Nanobody design against a RelE/ParE family toxin

The target is a type II toxin-antitoxin system RelE/ParE family toxin: MLQIVFNKISAAEVSSIPTLEQLDLLGDFQVSESTLQTLDDARFGKMEKDGKILYRYVAKDYRIYFEVIEGKVIVHRVLHANSLNDFLFRTNISPTAGEDEILSQSKHFWKLIDEGKNASKA

The starting nanobody, numbered sequentially along the chain: QVQLQESGGGLVQAGGSLRLSCAASGNIGSNNIMGWYRQAPGKEREFVASISTNGRTYYADSVKGRFTISRDNAKNTVYLQMNSLKPEDTAVYYCAVFILNPDTGIILAIYWGQGTQVTVSS

Predicted starting complex, target first:
């Protein structure tokens, strides 16, 4: 399994969760190279911007957005599903589109990801 | 680099006991949480128990009163004493280390072990 690393923003987002819930959610979050190559686990999703890959993991009511850099999982954001509702309601995308497809077309969503990506070490 | 080495898994009869060990090599800092997770076939990985460097413990409800977590900070080793084992305890048991910021206690990184099989026969 790959090492998982948080930054200042994503670590703060996790810290807002009660300790037992953090341990439960983060215990379920595991990443292997084979999982990312196959994406057979429906909890994982993949999006692309500017030739770089963004991954998503569904952890109950949370979404974990990360990249893989030098064999490490770098977590950019840990967002509650409710915080994503504004992006889902503001797009004019088909109601059959998946969450990832809807979000991938939102400039505001990518701004949130970039803020996490550019965050200093925690 | 942190590496986790689990030991002590095996086959045991219901009502029996096992003691799991996990040693962390490398720098895990002076503030961390070591813990155990388990995954049965066809199920999600679930939290079992954790212990911080200051000795604070957490247990899943399913193991309270039967399992005891302890650690040796000088050896960076966590132990899980498993008593009154049931067939439902059959799983792969994974060691985890959560690296904490020493000032804020926020989780900075997660390391996973490879797992050890525990099989409880009826």
């Amino acid at each position: 399994m790959l090492q998982i690393v948080f930054n200042k923003i994503s670590a703060a987002e996790v810290s807002s969760i009660p300790t037992l819930e953090q341990l439960d959610l983060l215990g379920d979050f595991q990443v292997s190279e084979s999982t990312l190559q196959t994406l057979d686990d429906a909890r994982f999703g993949k999006m692309e911007k500017d030739g770089k890959i963004l991954y998503r993991y569904v952890a109950k009511d949370y979404r974990i957005y990360f990249e893989v850099i030098e064999g490490k999982v770098i977590v950019h954001r840990v967002l509650h599903a409710n915080s994503l509702n504004d992006f889902l309601f503001r797009t004019n995308i088909s109601p059959t589109a998946g969450e990832d497809e809807i979000l991938s077309q939102s400039k505001h969503f990518w701004k949130l990801i970039d803020e996490g990506k550019n965050a200093s070490k925690a | 680099q942190v590496q986790l080495q689990e030991s002590g898994g095996g086959l045991v009869q219901a009502g029996g006991s096992l003691r799991l060990s996990c040693a962390a090599s490398g720098n895990i800092g002076s503030n961390n949480i070591m813990g155990w997770y388990r995954q049965a076939p066809g199920k999600e990985r679930e939290f079992v128990a954790s212990i911080s460097t200051n000795g604070r413990t957490y247990y899943a409800d399913s193991v309270k009163g039967r399992f005891t977590i302890s650690r040796d900070n000088a050896k960076n080793t966590v132990y899980l004493q498993m008593n009154s084992l049931k067939p439902e305890d059959t799983a792969v048991y994974y060691c985890a280390v959560f690296i904490l910021n020493p000032d804020t206690g926020i989780i900075l990184a997660i390391y996973w072990g490879q797992g050890t099989q525990v099989t409880v026969s009826s």

All structures and binding effects here are computed predictions, not measurements.

Mutant 1 changes L to E at nanobody position 108. In CDR3, L108 forms a backbone hydrogen bond with target F6 and touches target A122. The predicted effect is negative, so the starting design remains the baseline. The mutant has no reliable binding pose, leaving the cause unclear.

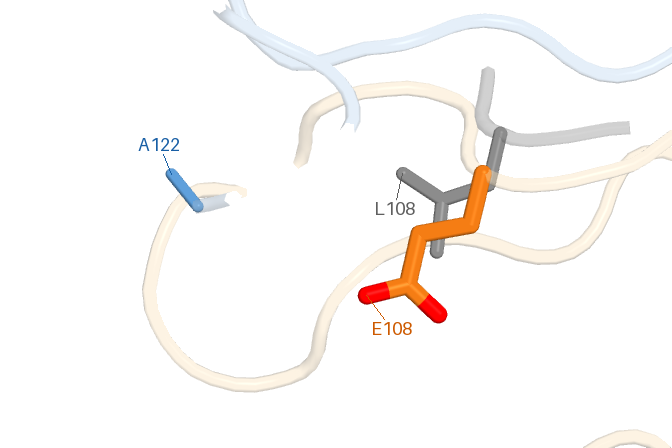
L to E at position 108 near target A122, with the old side chain gray, the new one orange and target residues blue. The close-ups each come from a single predicted structure, whose polar contacts are dashed; the text goes by what most predictions agree on, which may be fewer bonds.

Mutant 2 changes F to Y at position 98, a CDR3 residue resting against target L23 and L26. It scores below the baseline and is dropped. Its placement is uncertain, but a hydroxyl plausibly suits these nonpolar leucines poorly.

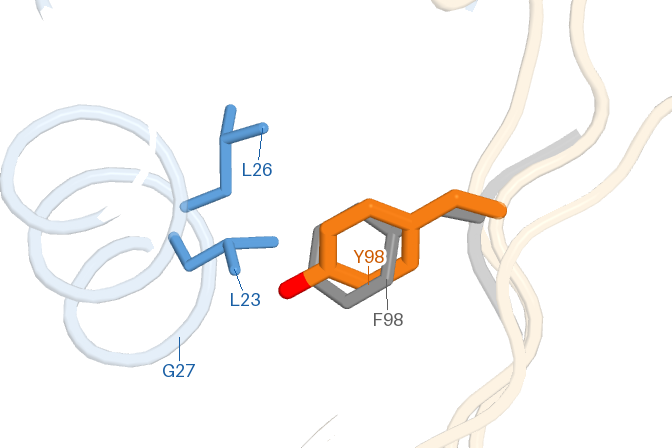
F to Y at position 98, with target L23, L26 and G27.

Mutant 3 combines L to F at position 108 with A to F at position 109, where the alanine grazes target I4 and F6. It scores about level with the baseline, which stays. F108 keeps the backbone bond and lies against target F6, while F109 meets target Q3 and V5. Losses elsewhere, including the backbone bond from I110 to target I4, may cancel these gains.

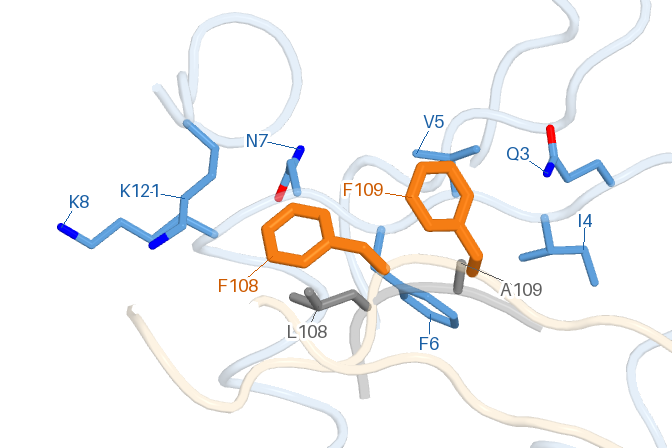
L to F at position 108 and A to F at position 109, beside target Q3 through K8.

Mutant 4 carries Y to N at position 58 and I to R at position 110. Y58, in CDR2, contacts target T19 and L20; I110 bonds to the backbone of target I4 and touches I4, F6 and L26. The pair is expected to hurt and is discarded. No dependable pose emerges. Either a smaller residue at 58 or a charge among nonpolar target residues could be responsible.

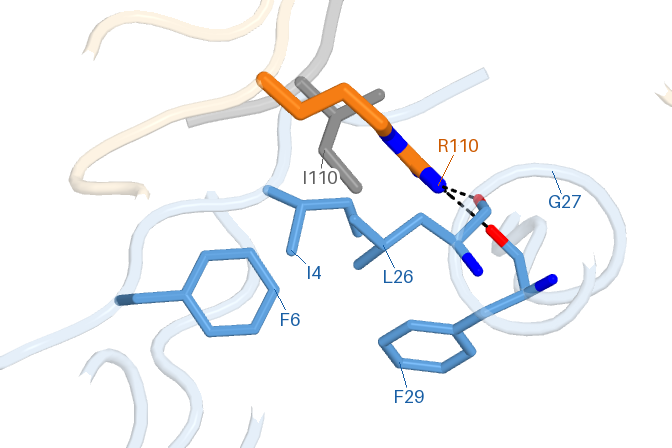
I to R at position 110, with target I4, F6 and L26.

Mutant 5 changes I to M at position 107, which contacts target L26. The predicted effect is negative, and I107 stays. The complex is poorly defined; perhaps flexible methionine holds the loop less firmly than branched isoleucine.

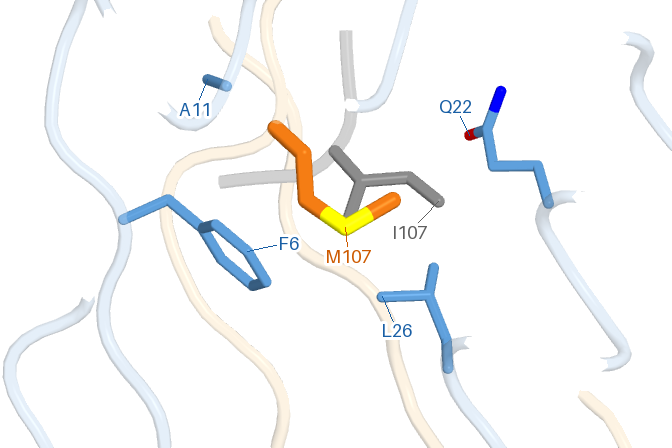
I to M at position 107, with target F6, A11, Q22 and L26.

Mutant 6 changes S to F at position 52, a CDR2 site without steady target contact. It scores above the baseline and replaces it. F52 reaches target T19, I33 gains target L23, and W112 gains target Q30, though R45 loses target M1. The ring probably extends the nonpolar contact surface.

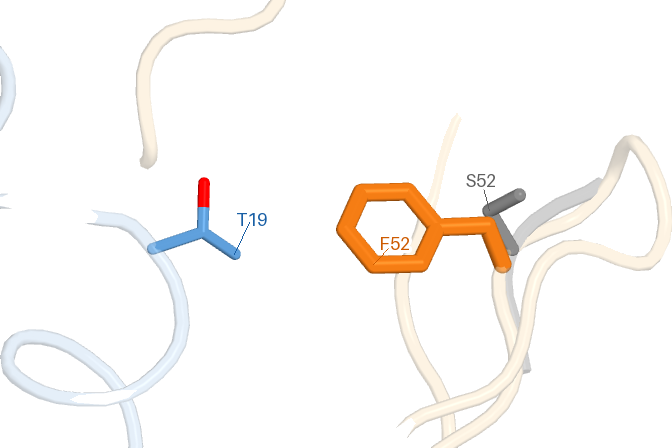
S to F at position 52, with target T19.

Mutant 7 applies L to E at position 108 with F52 present. The leucine still bonds to the target F6 backbone and touches A122. The predicted effect is strongly negative, so the baseline holds. Again there is no trustworthy pose to explain why.

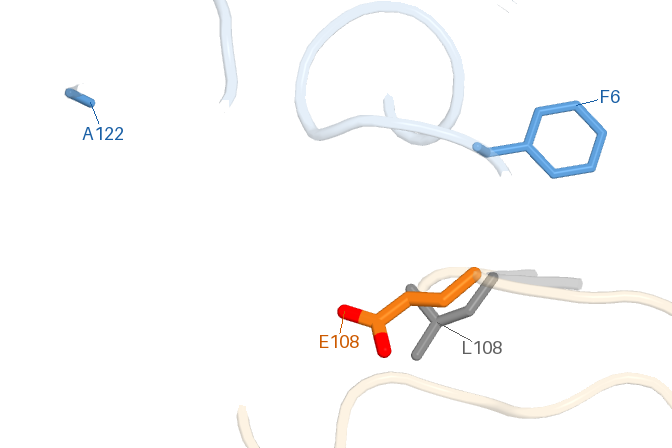
L to E at position 108, with target F6 and A122.

Mutant 8 changes I to G at position 106, where the CDR3 isoleucine leans on target A11 and S15. This is expected to help and becomes the baseline. Glycine only brushes those residues, but I107 gains target A11, and S50 and Y58 gain target L23. Less bulk or a freer backbone may let the nanobody settle closer.

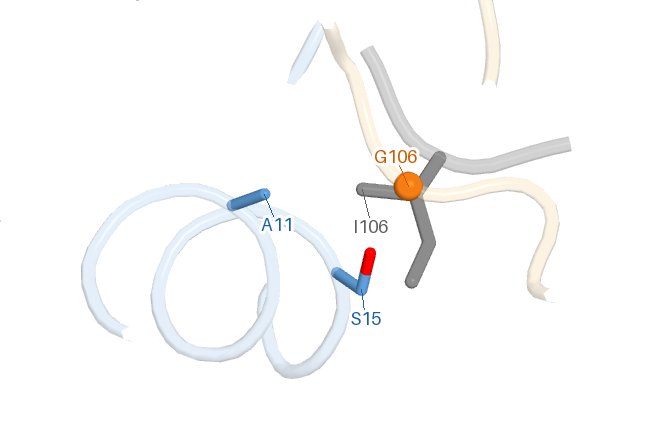
I to G at position 106, with target A11 and S15.

Mutant 9 pairs S to K at position 50 with L to M at position 108. S50, in CDR2, touches target L23, and L108 contacts target F6 and A122. It scores far below the baseline and is set aside, with no settled pose. A long, charged lysine may fit badly against L23, though neither replacement is tested alone.

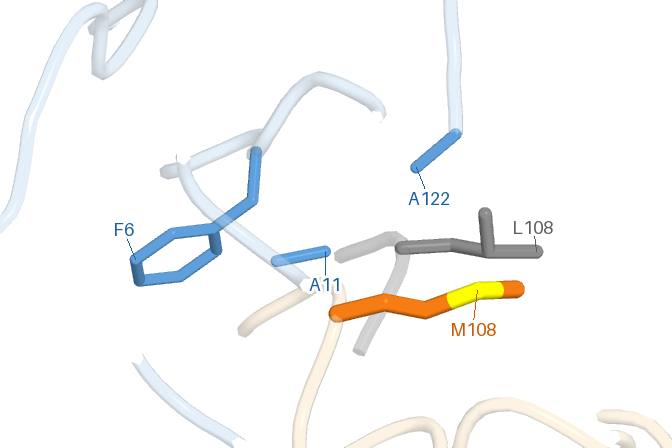
L to M at position 108, with target F6, A11 and A122.

Mutant 10 has I to T at position 33, in CDR1, and Y to N at position 58. Both old residues touch target L23, and Y58 also touches T19. The predicted effect is strongly negative, and neither is kept. The pose is uncertain, but two smaller, polar side chains likely cover L23 less well.

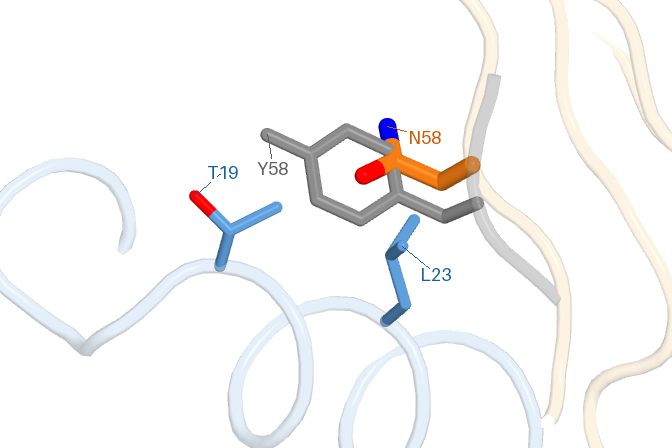
Y to N at position 58, with target T19 and L23.

Mutant 11 joins L to E at position 108 with A to V at position 109. L108 contacts target F6 and A122, while A109 skims target I4. The pair scores above the baseline and is carried forward. E108 preserves both leucine contacts and V109 meets target Q3, although I107 loses target L26. Valine favors strands and may steady the backbone pairing. However, G106 was also absent from the earlier E108 mutants, so valine cannot take sole credit.

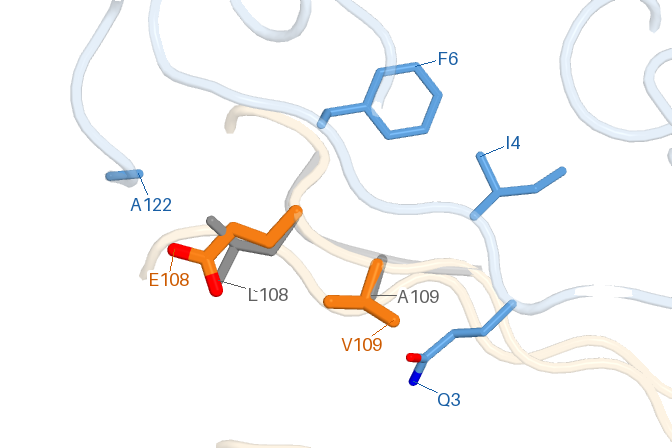
L to E at position 108 and A to V at position 109, with target Q3, I4, F6 and A122.

Mutant 12 combines I to W at position 33 with F to L at position 98. Both old residues contact target L23, and F98 also reaches L26. Together they are expected to hurt badly, so the baseline is unchanged. No reliable pose results; added bulk at 33 or the lost ring at 98 could disrupt the fit.

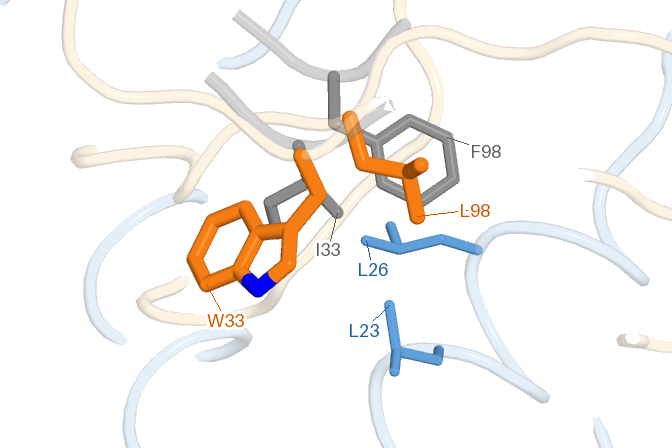
I to W at position 33 and F to L at position 98, laid onto the earlier pose near target L23 and L26.

Mutant 13 makes only I to W at position 33, next to target L23. It scores far below the baseline and is dropped. Its pose is also unresolved, but this replacement alone is enough for a large predicted loss, possibly because tryptophan is too big for the site.

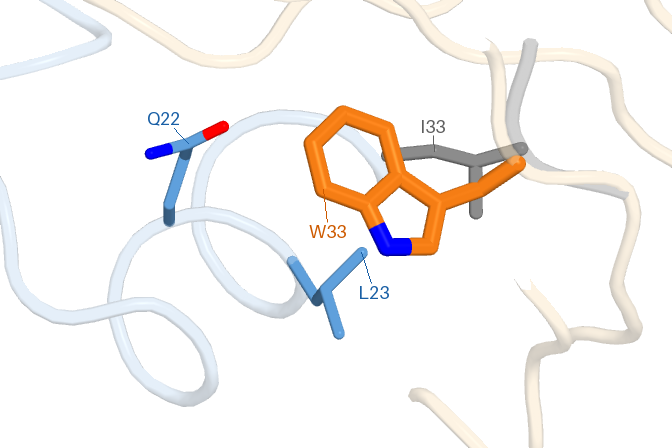
I to W at position 33, laid onto the earlier pose near target Q22 and L23.

Mutant 14 carries N to Y at position 101 and T to R at position 104, both in CDR3. N101 lightly touches target A122, and T104 has no lasting contact. The predicted effect is positive, making this the baseline. Y101 hydrogen-bonds to the target F6 backbone and lies against N7, K8 and A11, while R104 finds no steady partner. F47, I107 and V109 gain target L20, L26 and V5, respectively; I33 loses target L23 and R45 loses target Q30. Tyrosine is the likelier contributor, though it is not isolated.

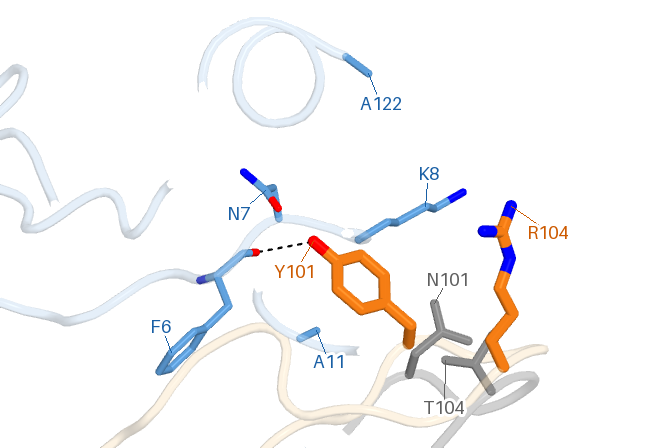
N to Y at position 101 and T to R at position 104, with target F6, N7, K8 and A11.

Mutant 15 has I to W at position 33 and I to L at position 110. I33 now lacks steady contact, while I110 bonds to the target I4 backbone and touches I4 and F6. It scores far below the baseline and is discarded. The pose shifts, neither new residue holds the target, and Y101 loses its hydrogen bond. Given its earlier effect, W33 could account for this without L110.

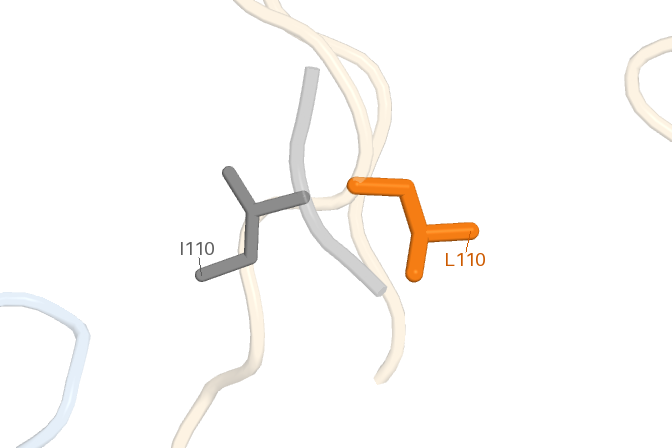
I to L at position 110, with the old nanobody laid onto the new pose and no target residue close enough to draw.

Mutant 16 pairs Y to I at position 58 with Y to S at position 111. Y58 covers target T19, L20 and L23, and Y111 contacts target Q3. The predicted effect is strongly negative, so both tyrosines stay. I58 retains only T19, S111 hydrogen-bonds to Q3, and contacts from S50, I107 and V109 are lost. R45 regains its hydrogen bond to target Q30, but the new polar bonds apparently cannot offset the lost packing.

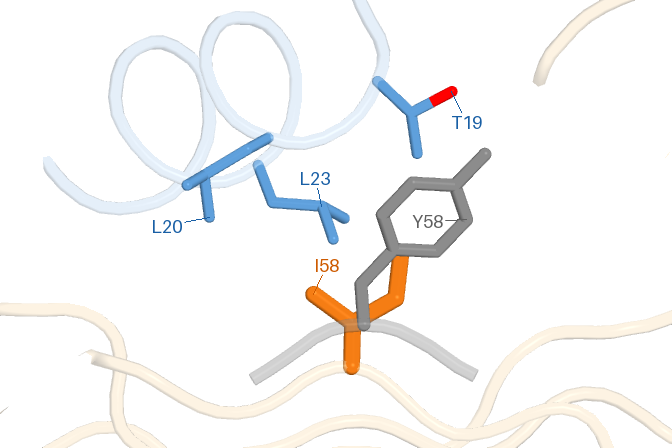
Y to I at position 58, with target T19, L20 and L23.

The best design is mutant 14, which scores far above the start and has a confidently predicted interface. It carries F52, Y101, R104, G106, E108 and V109: QVQLQESGGGLVQAGGSLRLSCAASGNIGSNNIMGWYRQAPGKEREFVASIFTNGRTYYADSVKGRFTISRDNAKNTVYLQMNSLKPEDTAVYYCAVFILYPDRGGIEVIYWGQGTQVTVSS

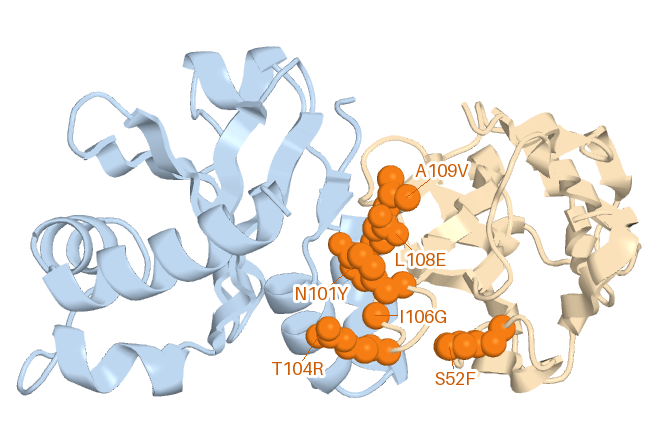
The whole final complex, with the target pale blue, the nanobody pale orange and side chains that differ from the start as orange spheres.

The predictions favor a binder that covers the target's helical L20, L23 and L26 with nonpolar surface. Nanobody Y37, F47, Y58 and F98 supply aromatic rings, supported by small S50 and branched I107, and Y37 also hydrogen-bonds to the target L23 backbone. Phenylalanine is preferred over serine at 52, although its contact is not steady in the final model.

They also favor backbone pairing of nanobody positions 108 and 110 with target F6 and I4. The best combination has isoleucine at 110, valine at 109, glycine at 106, and tyrosines at 101 and 111. Glutamate at 108 is tolerated only in designs that also contain G106 and V109.

The predictions argue against tryptophan at 33, tyrosine at 98 and methionine at 107. Shrinking Y58 or introducing charge at 50 or 110 also looks unfavorable, though that evidence comes only from paired replacements.